Engineer: The target is an HTH hxlR-type domain-containing protein from Gammaproteobacteria.

Target sequence: MIQVLAPKTLGQIHMLKCNLPSCGVARFLILLDGPWATLIVRELLRGPQRFSELRTSLTGISAHTLTHRLRRFEKSGLVMRTAYAETPPKVIYELTELGKSLEPILLTMNNWGQNIPDDVLRSAIVNDNEM

Starting minibinder: REFTEEEEARIERLLERLEEAYREPARELFREWAEANGVEFDLISFARAFLSDDDFNDYLAAYADLIDEDALLDALDDEEAELLLAYAKAQ

Folding the sequences together gives this model.
């Protein structure tokens, strides 16, 4: 069964073991796993956004991926969704207080990434394409 | 893009899973949106809109309390969604 399940997530482990990790990085990854999670938070740190605005800013993200991530963030308390009574209704996503507390982490990630030589990044991309 | 026989068999199973999750009231919401936007009312067109159309996804988000959003999203993982979208665009 486990080998045939598409997602292997910490949530599945949680139900089986009734334990949470003590490691802060592991706890962080329960909330912010996958390739798009931190980039979505980065965009929402700029202020409340509509879905289409996030899609435009996050070049290459699929609608399915973005919707799924926003829903998971909403369930985990990082993002809130507000619908305004208009015709058609306007929906806005924004960070909660917990979500906003990620800002220092994102700033540090950005600073670290800005200092990586291009050669290192190109090598990582080539290796992935050859895999 | 051309699809192998194996890929086409996978796509048929993905469409079946999506169709099972694509139930009222989401189906009626798509009917209304499709009519307003000149889009065909069929499963392939729903898949294309759901997986790639920003305006449709904004529209659905406004009605998230009325639909089983989790069932739709959980019907496909990211790789499956990419395959199905590629197929839907080729149609």
């Amino acid at each position: 069964m486990i080998q045939v399940l598409a997602p292997k997530t910490l949530g599945q482990i949680h139900m089986l073991k009734c334990n949470l990790p003590s490691c802060g990085v592991a706890r962080f990854l329960i909330l912010l796993d996958g390739p798009w999670a931190t980039l979505i938070v980065r965009e929402l740190l700029r202020g409340p956004q509509r879905f289409s605005e996030l899609r435009t800013s996050l070049t290459g993200i699929s609608a399915h991926t973005l919707t799924h991530r926003l829903r998971r963030f909403e369930k985990s308390g990082l993002v809130m969704r507000t619908a305004y009574a208009e015709t058609p209704p306007k929906v806005i996503y924004e960070l909660t207080e917990l979500g906003k507390s990620l800002e220092p982490i994102l700033l540090t990630m950005n600073n670290w990434g800005q200092n990586i030589p291009d050669d290192v990044l190109r090598s990582a991309i080539v290796n992935d394409n050859e895999m | 893009r051309e699809f192998t026989e194996e890929e086409e068999a996978r796509i048929e199973r993905l469409l079946e899973r999506l169709e099972e999750a694509y139930r009222e009231p989401a189906r009626e919401l798509f009917r209304e949106w499709a009519e307003a936007n000149g889009v065909e009312f069929d499963l392939i067109s729903f898949a294309r809109a759901f997986l790639s159309d920003d305006d449709f996804n904004d529209y659905l988000a406004a009605y998230a309390d009325l639909i089983d959003e989790d069932a739709l999203l959980d019907a496909l993982d990211d790789e499956e969604a990419e395959l199905l979208l590629a197929y839907a665009k080729a149609q």

Analyst: All structures and outcomes here are model predictions, so experiments might show something different.

Engineer: Compare the D78T variant with the starting design: which binds more tightly?

Analyst: The starting design is predicted to. The binder's Asp78, in helix 6, hydrogen-bonds to the target's Thr65. The variant has no reliable modelled pose, so its contacts are unknown, though a neutral, branched threonine may be a poor substitute for a carboxylate. Asp78 stays.

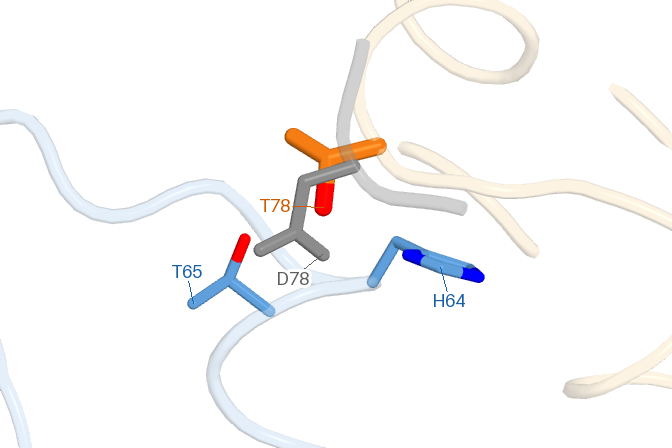
D78T, with the old side chain in gray, the new one in orange, and the target's His64 and Thr65 in blue. The close-ups each come from a single predicted structure, whose polar contacts are dashed; some don't hold up in repeat predictions, and the text doesn't count them.

Engineer: If L76F were made, would binding change?

Analyst: It is predicted to hold about steady. Leu76, in a binder loop, hydrogen-bonds to the target's His64 through its backbone, which another hydrophobic residue could plausibly do too. Phe76 cannot be placed with confidence, however, and with no gain, leucine stays.

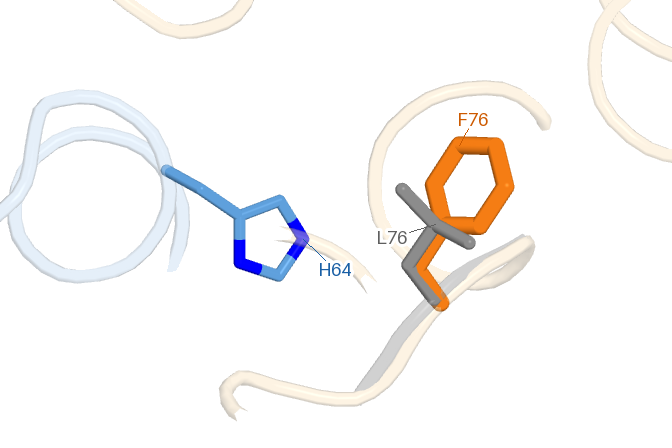
L76F beside the target's His64.

Engineer: What does A62Y do to complex formation?

Analyst: Complex formation is predicted to be favoured. Ala62, in binder helix 4, touches only the target's Pro89, whereas tyrosine also reaches Ala83, Tyr84 and Ala85. The broad ring probably helps by covering surface that a methyl group leaves open. Elsewhere, binder Ala61 meets target Arg81 and binder Glu69 gains a salt bridge to Arg71, while binder Tyr63 leaves Pro89. This becomes the best design so far.

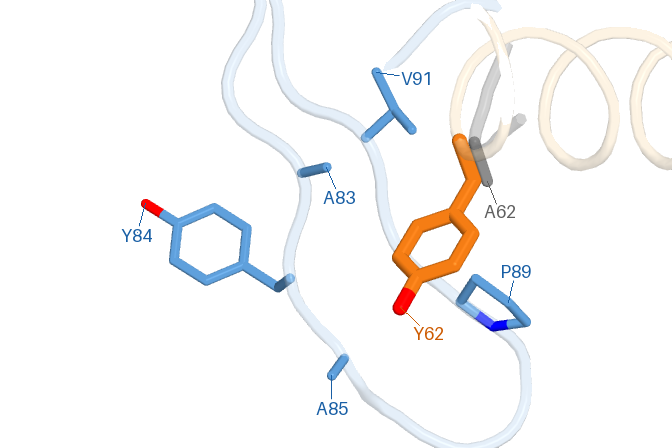
A62Y with the target's Ala83, Tyr84, Ala85, Pro89 and Val91.

Engineer: Should I be worried or hopeful about D77Q?

Analyst: Worried: binding is predicted to worsen greatly. Asp77, in the binder's loop, only grazes the target's His64, and the variant's pose is uncertain, so the contacts don't explain the loss. Asp77 is kept.

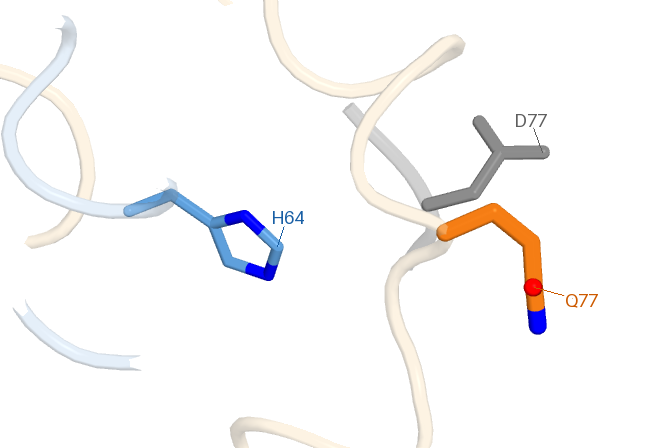
D77Q near the target's His64.

Engineer: Is D78H something I'd regret ordering?

Analyst: Probably; predicted binding gets worse. In the best design so far, the binder's Asp78 hydrogen-bonds to both His64 and Thr65 of the target. Histidine has no dependable placement, but its bulkier, mostly neutral ring may be unable to reproduce those bonds. The edit is dropped.

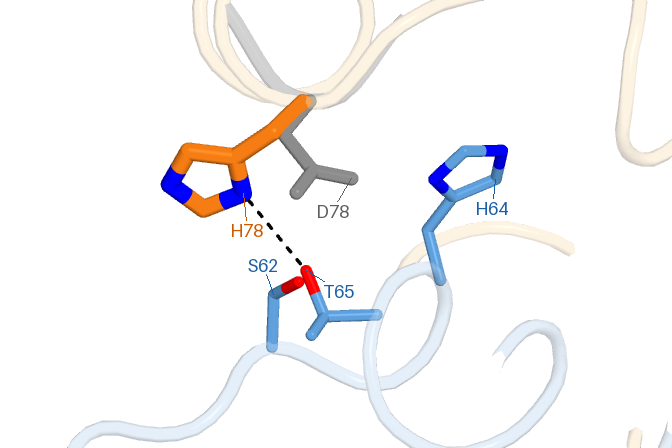
D78H with the target's Ser62, His64 and Thr65.

Engineer: Would the binder bind better or worse after L73F?

Analyst: Worse, according to the prediction. Leu73, in binder helix 5, rests against the target's Thr67, His68 and Arg71, and its backbone hydrogen-bonds to His64. Where phenylalanine would sit is unclear; a larger, rigid ring may fit this stretch of target helix less well. Leu73 stays.

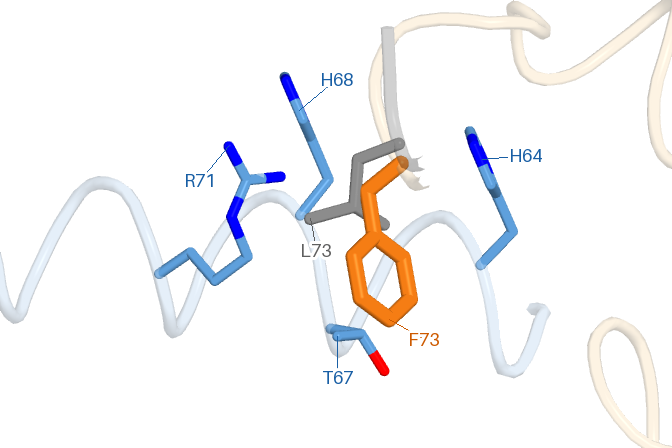
L73F with the target's His64, Thr67, His68 and Arg71.

Engineer: Which binds more tightly, the D58N variant or the best design so far?

Analyst: The D58N variant, as modelled. Asp58, in binder helix 4, forms a salt bridge with the target's Arg50. Asparagine instead hydrogen-bonds to the target backbone at Pro89 and Val91. Its amide can donate hydrogen bonds, which a carboxylate cannot, and that may explain the gain. Binder Asp70 also settles against target Lys75, and binder Asp74 gains a hydrogen bond to His68. D58N is carried forward with A62Y.

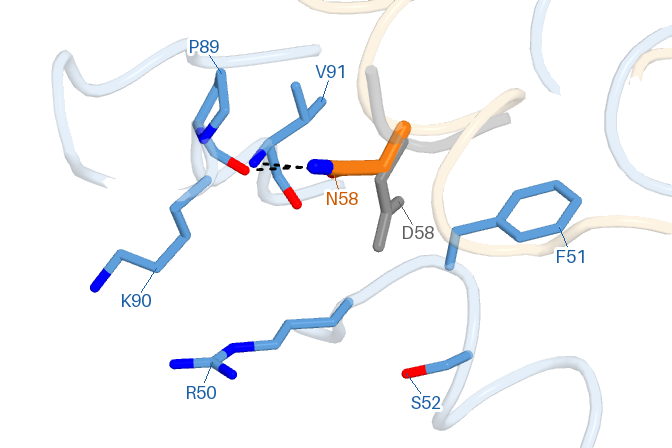
D58N among the target's Arg50, Phe51, Ser52, Pro89, Lys90 and Val91.

Engineer: If L51H were made, would binding suffer or benefit?

Analyst: It is expected to suffer badly. Leu51, in binder helix 3, lies against the target's His64, while histidine only brushes Ser62, Ala63 and His64. Binder Phe50 picks up His64 and binder Asp78 bonds to Ser62, but binder Asp74 loses His68 and binder Ala81 loses His64. Snug nonpolar packing at this position seems to matter, and Leu51 stays.

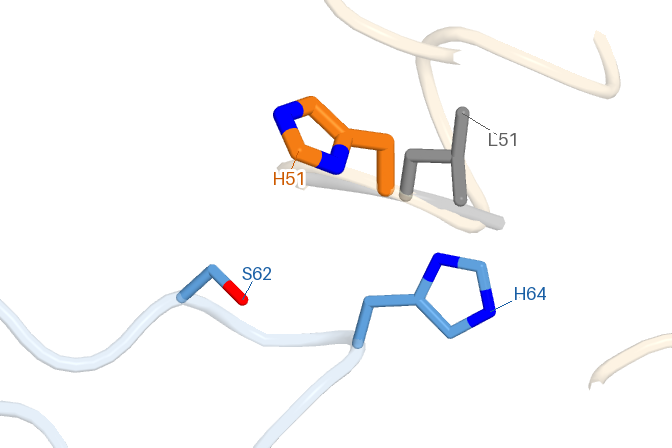
L51H with the target's Ser62 and His64.

Engineer: What is the outcome of N57Y for complex formation?

Analyst: It is predicted to be strongly disfavoured. Asn57, in binder helix 4, contacts the target's Phe51 and hydrogen-bonds to Thr67. Tyrosine touches both but drops the bond. The binder also loses hydrogen bonds from its Ser52 to target Arg55 and from its Asn58 to target Pro89, and its Asp54 leaves the target's Ser52. The large ring perhaps displaces its neighbours. The edit is set aside.

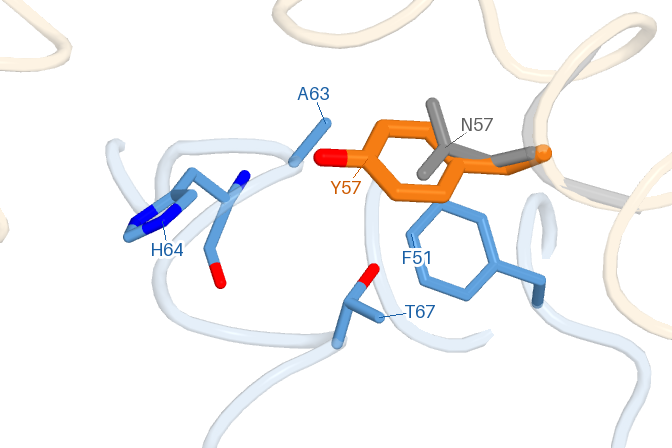
N57Y with the target's Phe51, Ala63, His64 and Thr67.

Engineer: Should I have any concern about D78G?

Analyst: Yes, binding is predicted to worsen. The binder's Asp78 touches and hydrogen-bonds to the target's Thr65, while glycine, with no side chain, merely skims His64. Threonine, histidine and glycine all fall short, which suggests that the short carboxylate itself is useful here. Asp78 remains.

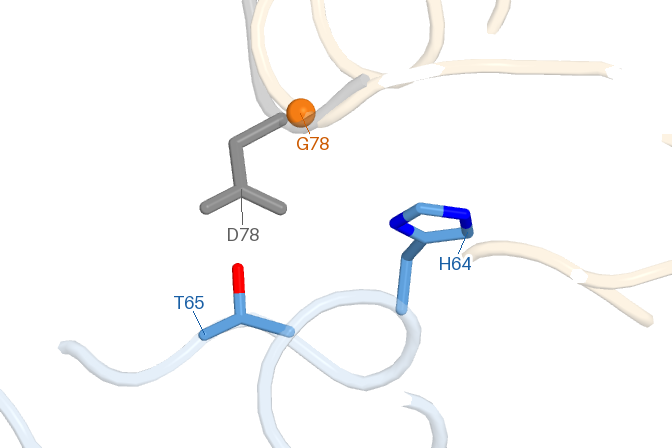
D78G with the target's His64 and Thr65.

Engineer: Would I regret ordering L76K?

Analyst: Probably; computed binding gets much worse, so Leu76 stays. That binder residue bonds to the target's His64 through its backbone, and the lysine variant has no trustworthy pose, so contacts give no explanation. Since phenylalanine is tolerated, the loop may need a hydrophobic side chain to hold its shape.

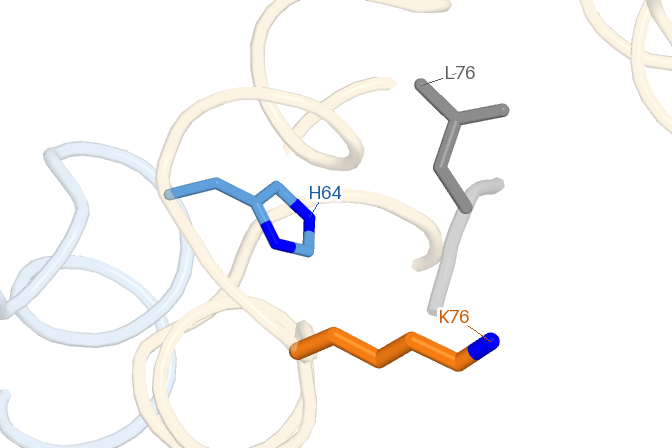
L76K, laid onto the earlier design's pose, beside the target's His64.

Engineer: Is binding better or worse after E69F?

Analyst: Better, in the prediction. Glu69, in binder helix 5, forms salt bridges with the target's Arg71 and Arg81; phenylalanine gives up both and packs against Thr67. Arg81 finds other partners, gaining a salt bridge with binder Asp65 and swapping its packing with binder Ala61 for a backbone hydrogen bond. On the other hand, Asp65 nears the like-charged target Glu74, and binder Asp54 leaves target Ser52. Added nonpolar contact, with Arg81 still paired, plausibly outweighs those costs. The best design so far is now D58N/A62Y/E69F.

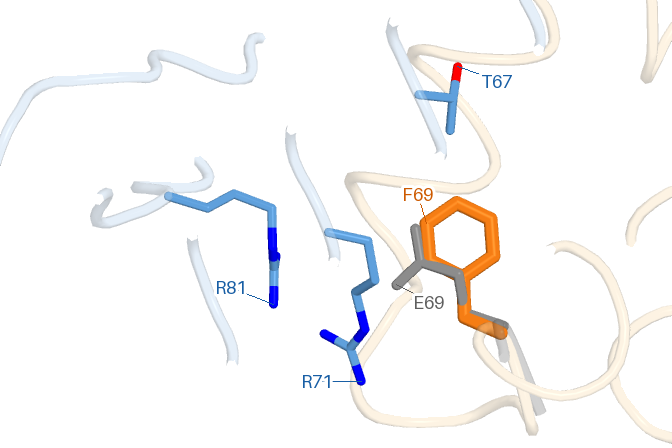
E69F with the target's Thr67, Arg71 and Arg81.

Engineer: Compare F69R with the best design so far: which holds the target more tightly?

Analyst: The best design so far, by a wide predicted margin. Arginine gives up the packing of binder Phe69 on the target's Thr67 and puts a positive charge near the target's Arg81. Repulsion probably compounds the lost contact, even though binder Asp54 regains target Ser52 and binder Asp65 moves clear of Glu74. Phe69 stays.

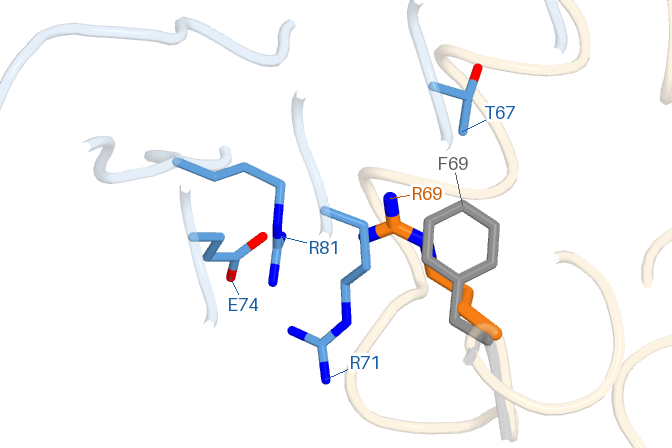
F69R with the target's Thr67, Arg71, Glu74 and Arg81.

Engineer: If Y62M were made, would binding hold up?

Analyst: No, it is predicted to suffer severely. The binder's Tyr62 now covers the target's Ala83, Tyr84, Ala85, Pro89 and Val91. Methionine misses Tyr84 and Ala85, and binder Ala61 loses Val91. With alanine also inferior here, this patch appears to favor a broad aromatic ring. Tyr62 is kept.

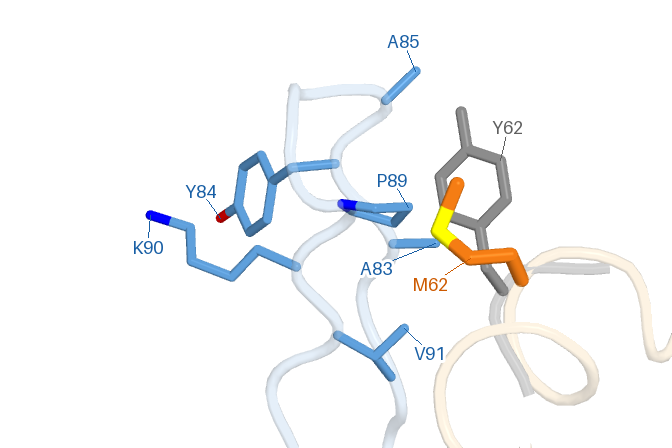
Y62M with the target's Ala83, Tyr84, Ala85, Pro89, Lys90 and Val91.

Engineer: With Phe69 in the binder at this step, how does N57Y affect complex formation?

Analyst: It is again predicted to be strongly disfavoured. Tyrosine contacts the target's Phe51, Thr67 and Tyr93 and hydrogen-bonds to Tyr93, but asparagine's bond to Thr67 is gone. Binder Tyr62 also loses target Val91, and binder Asp74 loses His68. In both backgrounds, a compact side chain bonded to Thr67 seems the better fit. Asn57 stays.

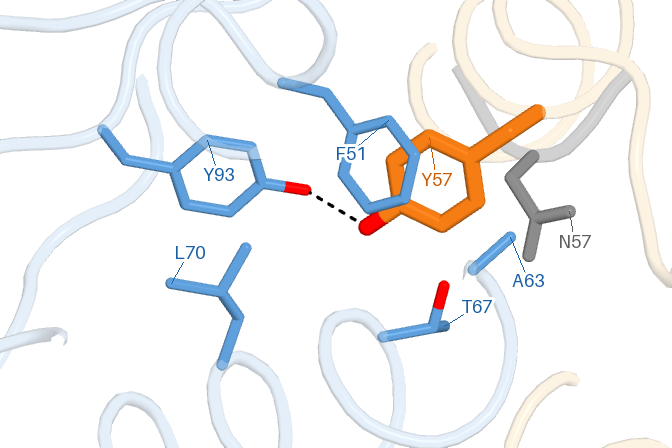
N57Y with the target's Phe51, Ala63, Thr67, Leu70 and Tyr93.

Engineer: Should F69Q worry me or encourage me?

Analyst: It should worry you, as binding is predicted to weaken. The binder's Phe69 sits against the target's Thr67, whereas glutamine hardly reaches Thr67 or Arg71. A regained backbone hydrogen bond from binder Leu73 to target His64 doesn't compensate. The loss is smaller than with arginine, consistent with giving up packing without adding repulsion. Phe69 remains.

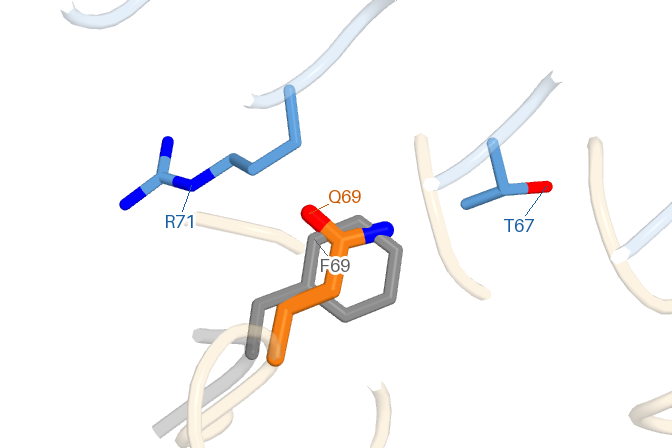
F69Q with the target's Thr67 and Arg71.

Engineer: Is A61G an edit I'd regret ordering?

Analyst: Probably; modelled binding gets worse. Ala61, in binder helix 4, touches the target's Val91 and hydrogen-bonds to Arg81 through its backbone. Glycine keeps the bond but loses the packing, although binder Asn58 regains a bond to Val91's backbone. The methyl group likely matters, and glycine may also loosen the helix. Ala61 stays.

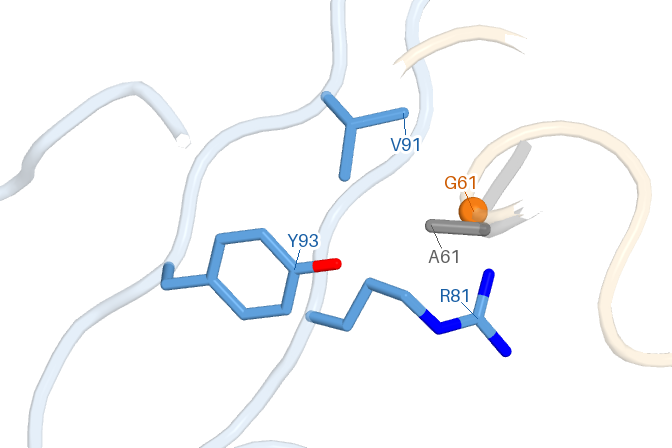
A61G with the target's Arg81, Val91 and Tyr93.

Engineer: Would the binder do better or worse after S52D?

Analyst: Neither; predicted binding is similar. The binder's Ser52, in a loop, makes only glancing contact with the target's Arg55 and Ala63. Aspartate adds a salt bridge and a backbone hydrogen bond to Arg55, perhaps offset by the cost of stripping water from the charges. The edit is not carried forward.

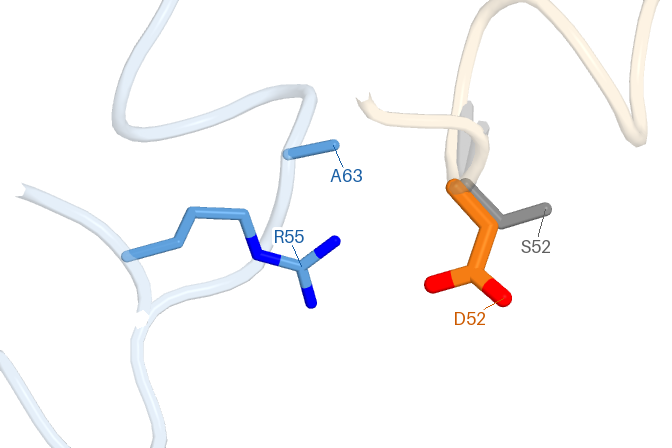
S52D with the target's Arg55 and Ala63.

Engineer: Which design is best overall?

Analyst: D58N/A62Y/E69F. It is predicted to bind far better than the start, and its interface is modelled with confidence.

Final sequence: REFTEEEEARIERLLERLEEAYREPARELFREWAEANGVEFDLISFARAFLSDDDFNNYLAYYADLIDFDALLDALDDEEAELLLAYAKAQ

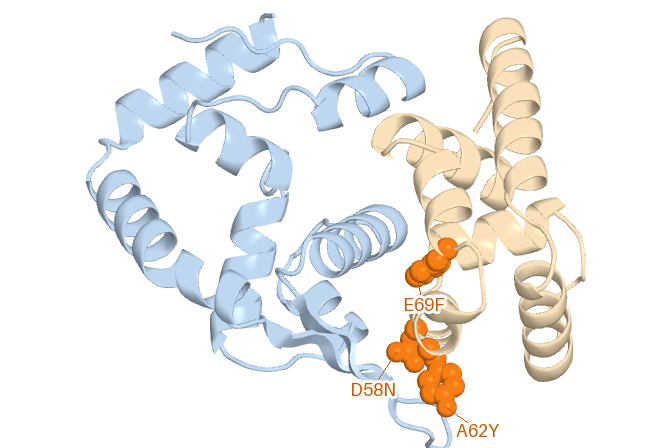
The whole final complex, with the target in pale blue, the binder in pale orange and the D58N/A62Y/E69F side chains as orange spheres.

Engineer: What does this target want from a binder?

Analyst: The predictions favor aromatic rings at two binder positions: tyrosine at 62, across the target's Ala83 to Ala85, Pro89 and Val91, and phenylalanine at 69, against Thr67. They favor compact hydrogen-bonding residues at three more: Asn57 for the target's Thr67, Asn58 for its backbone at Pro89, and Asp78 for its Thr65. The binder's Leu51, Ala61 and Leu73 supply close nonpolar packing, position 76 accepts leucine or phenylalanine, and Asp77 is worth keeping despite scant contact. The binder's Asp54, Asp65 and Asp70 pair with positive target residues, though no step tests them.

The predictions argue against tyrosine at 57, phenylalanine at 73, histidine at 51, smaller side chains at 61 or 62, and positive charge at 69 or 76. An extra salt bridge or hydrogen bond does not by itself promise better predicted binding.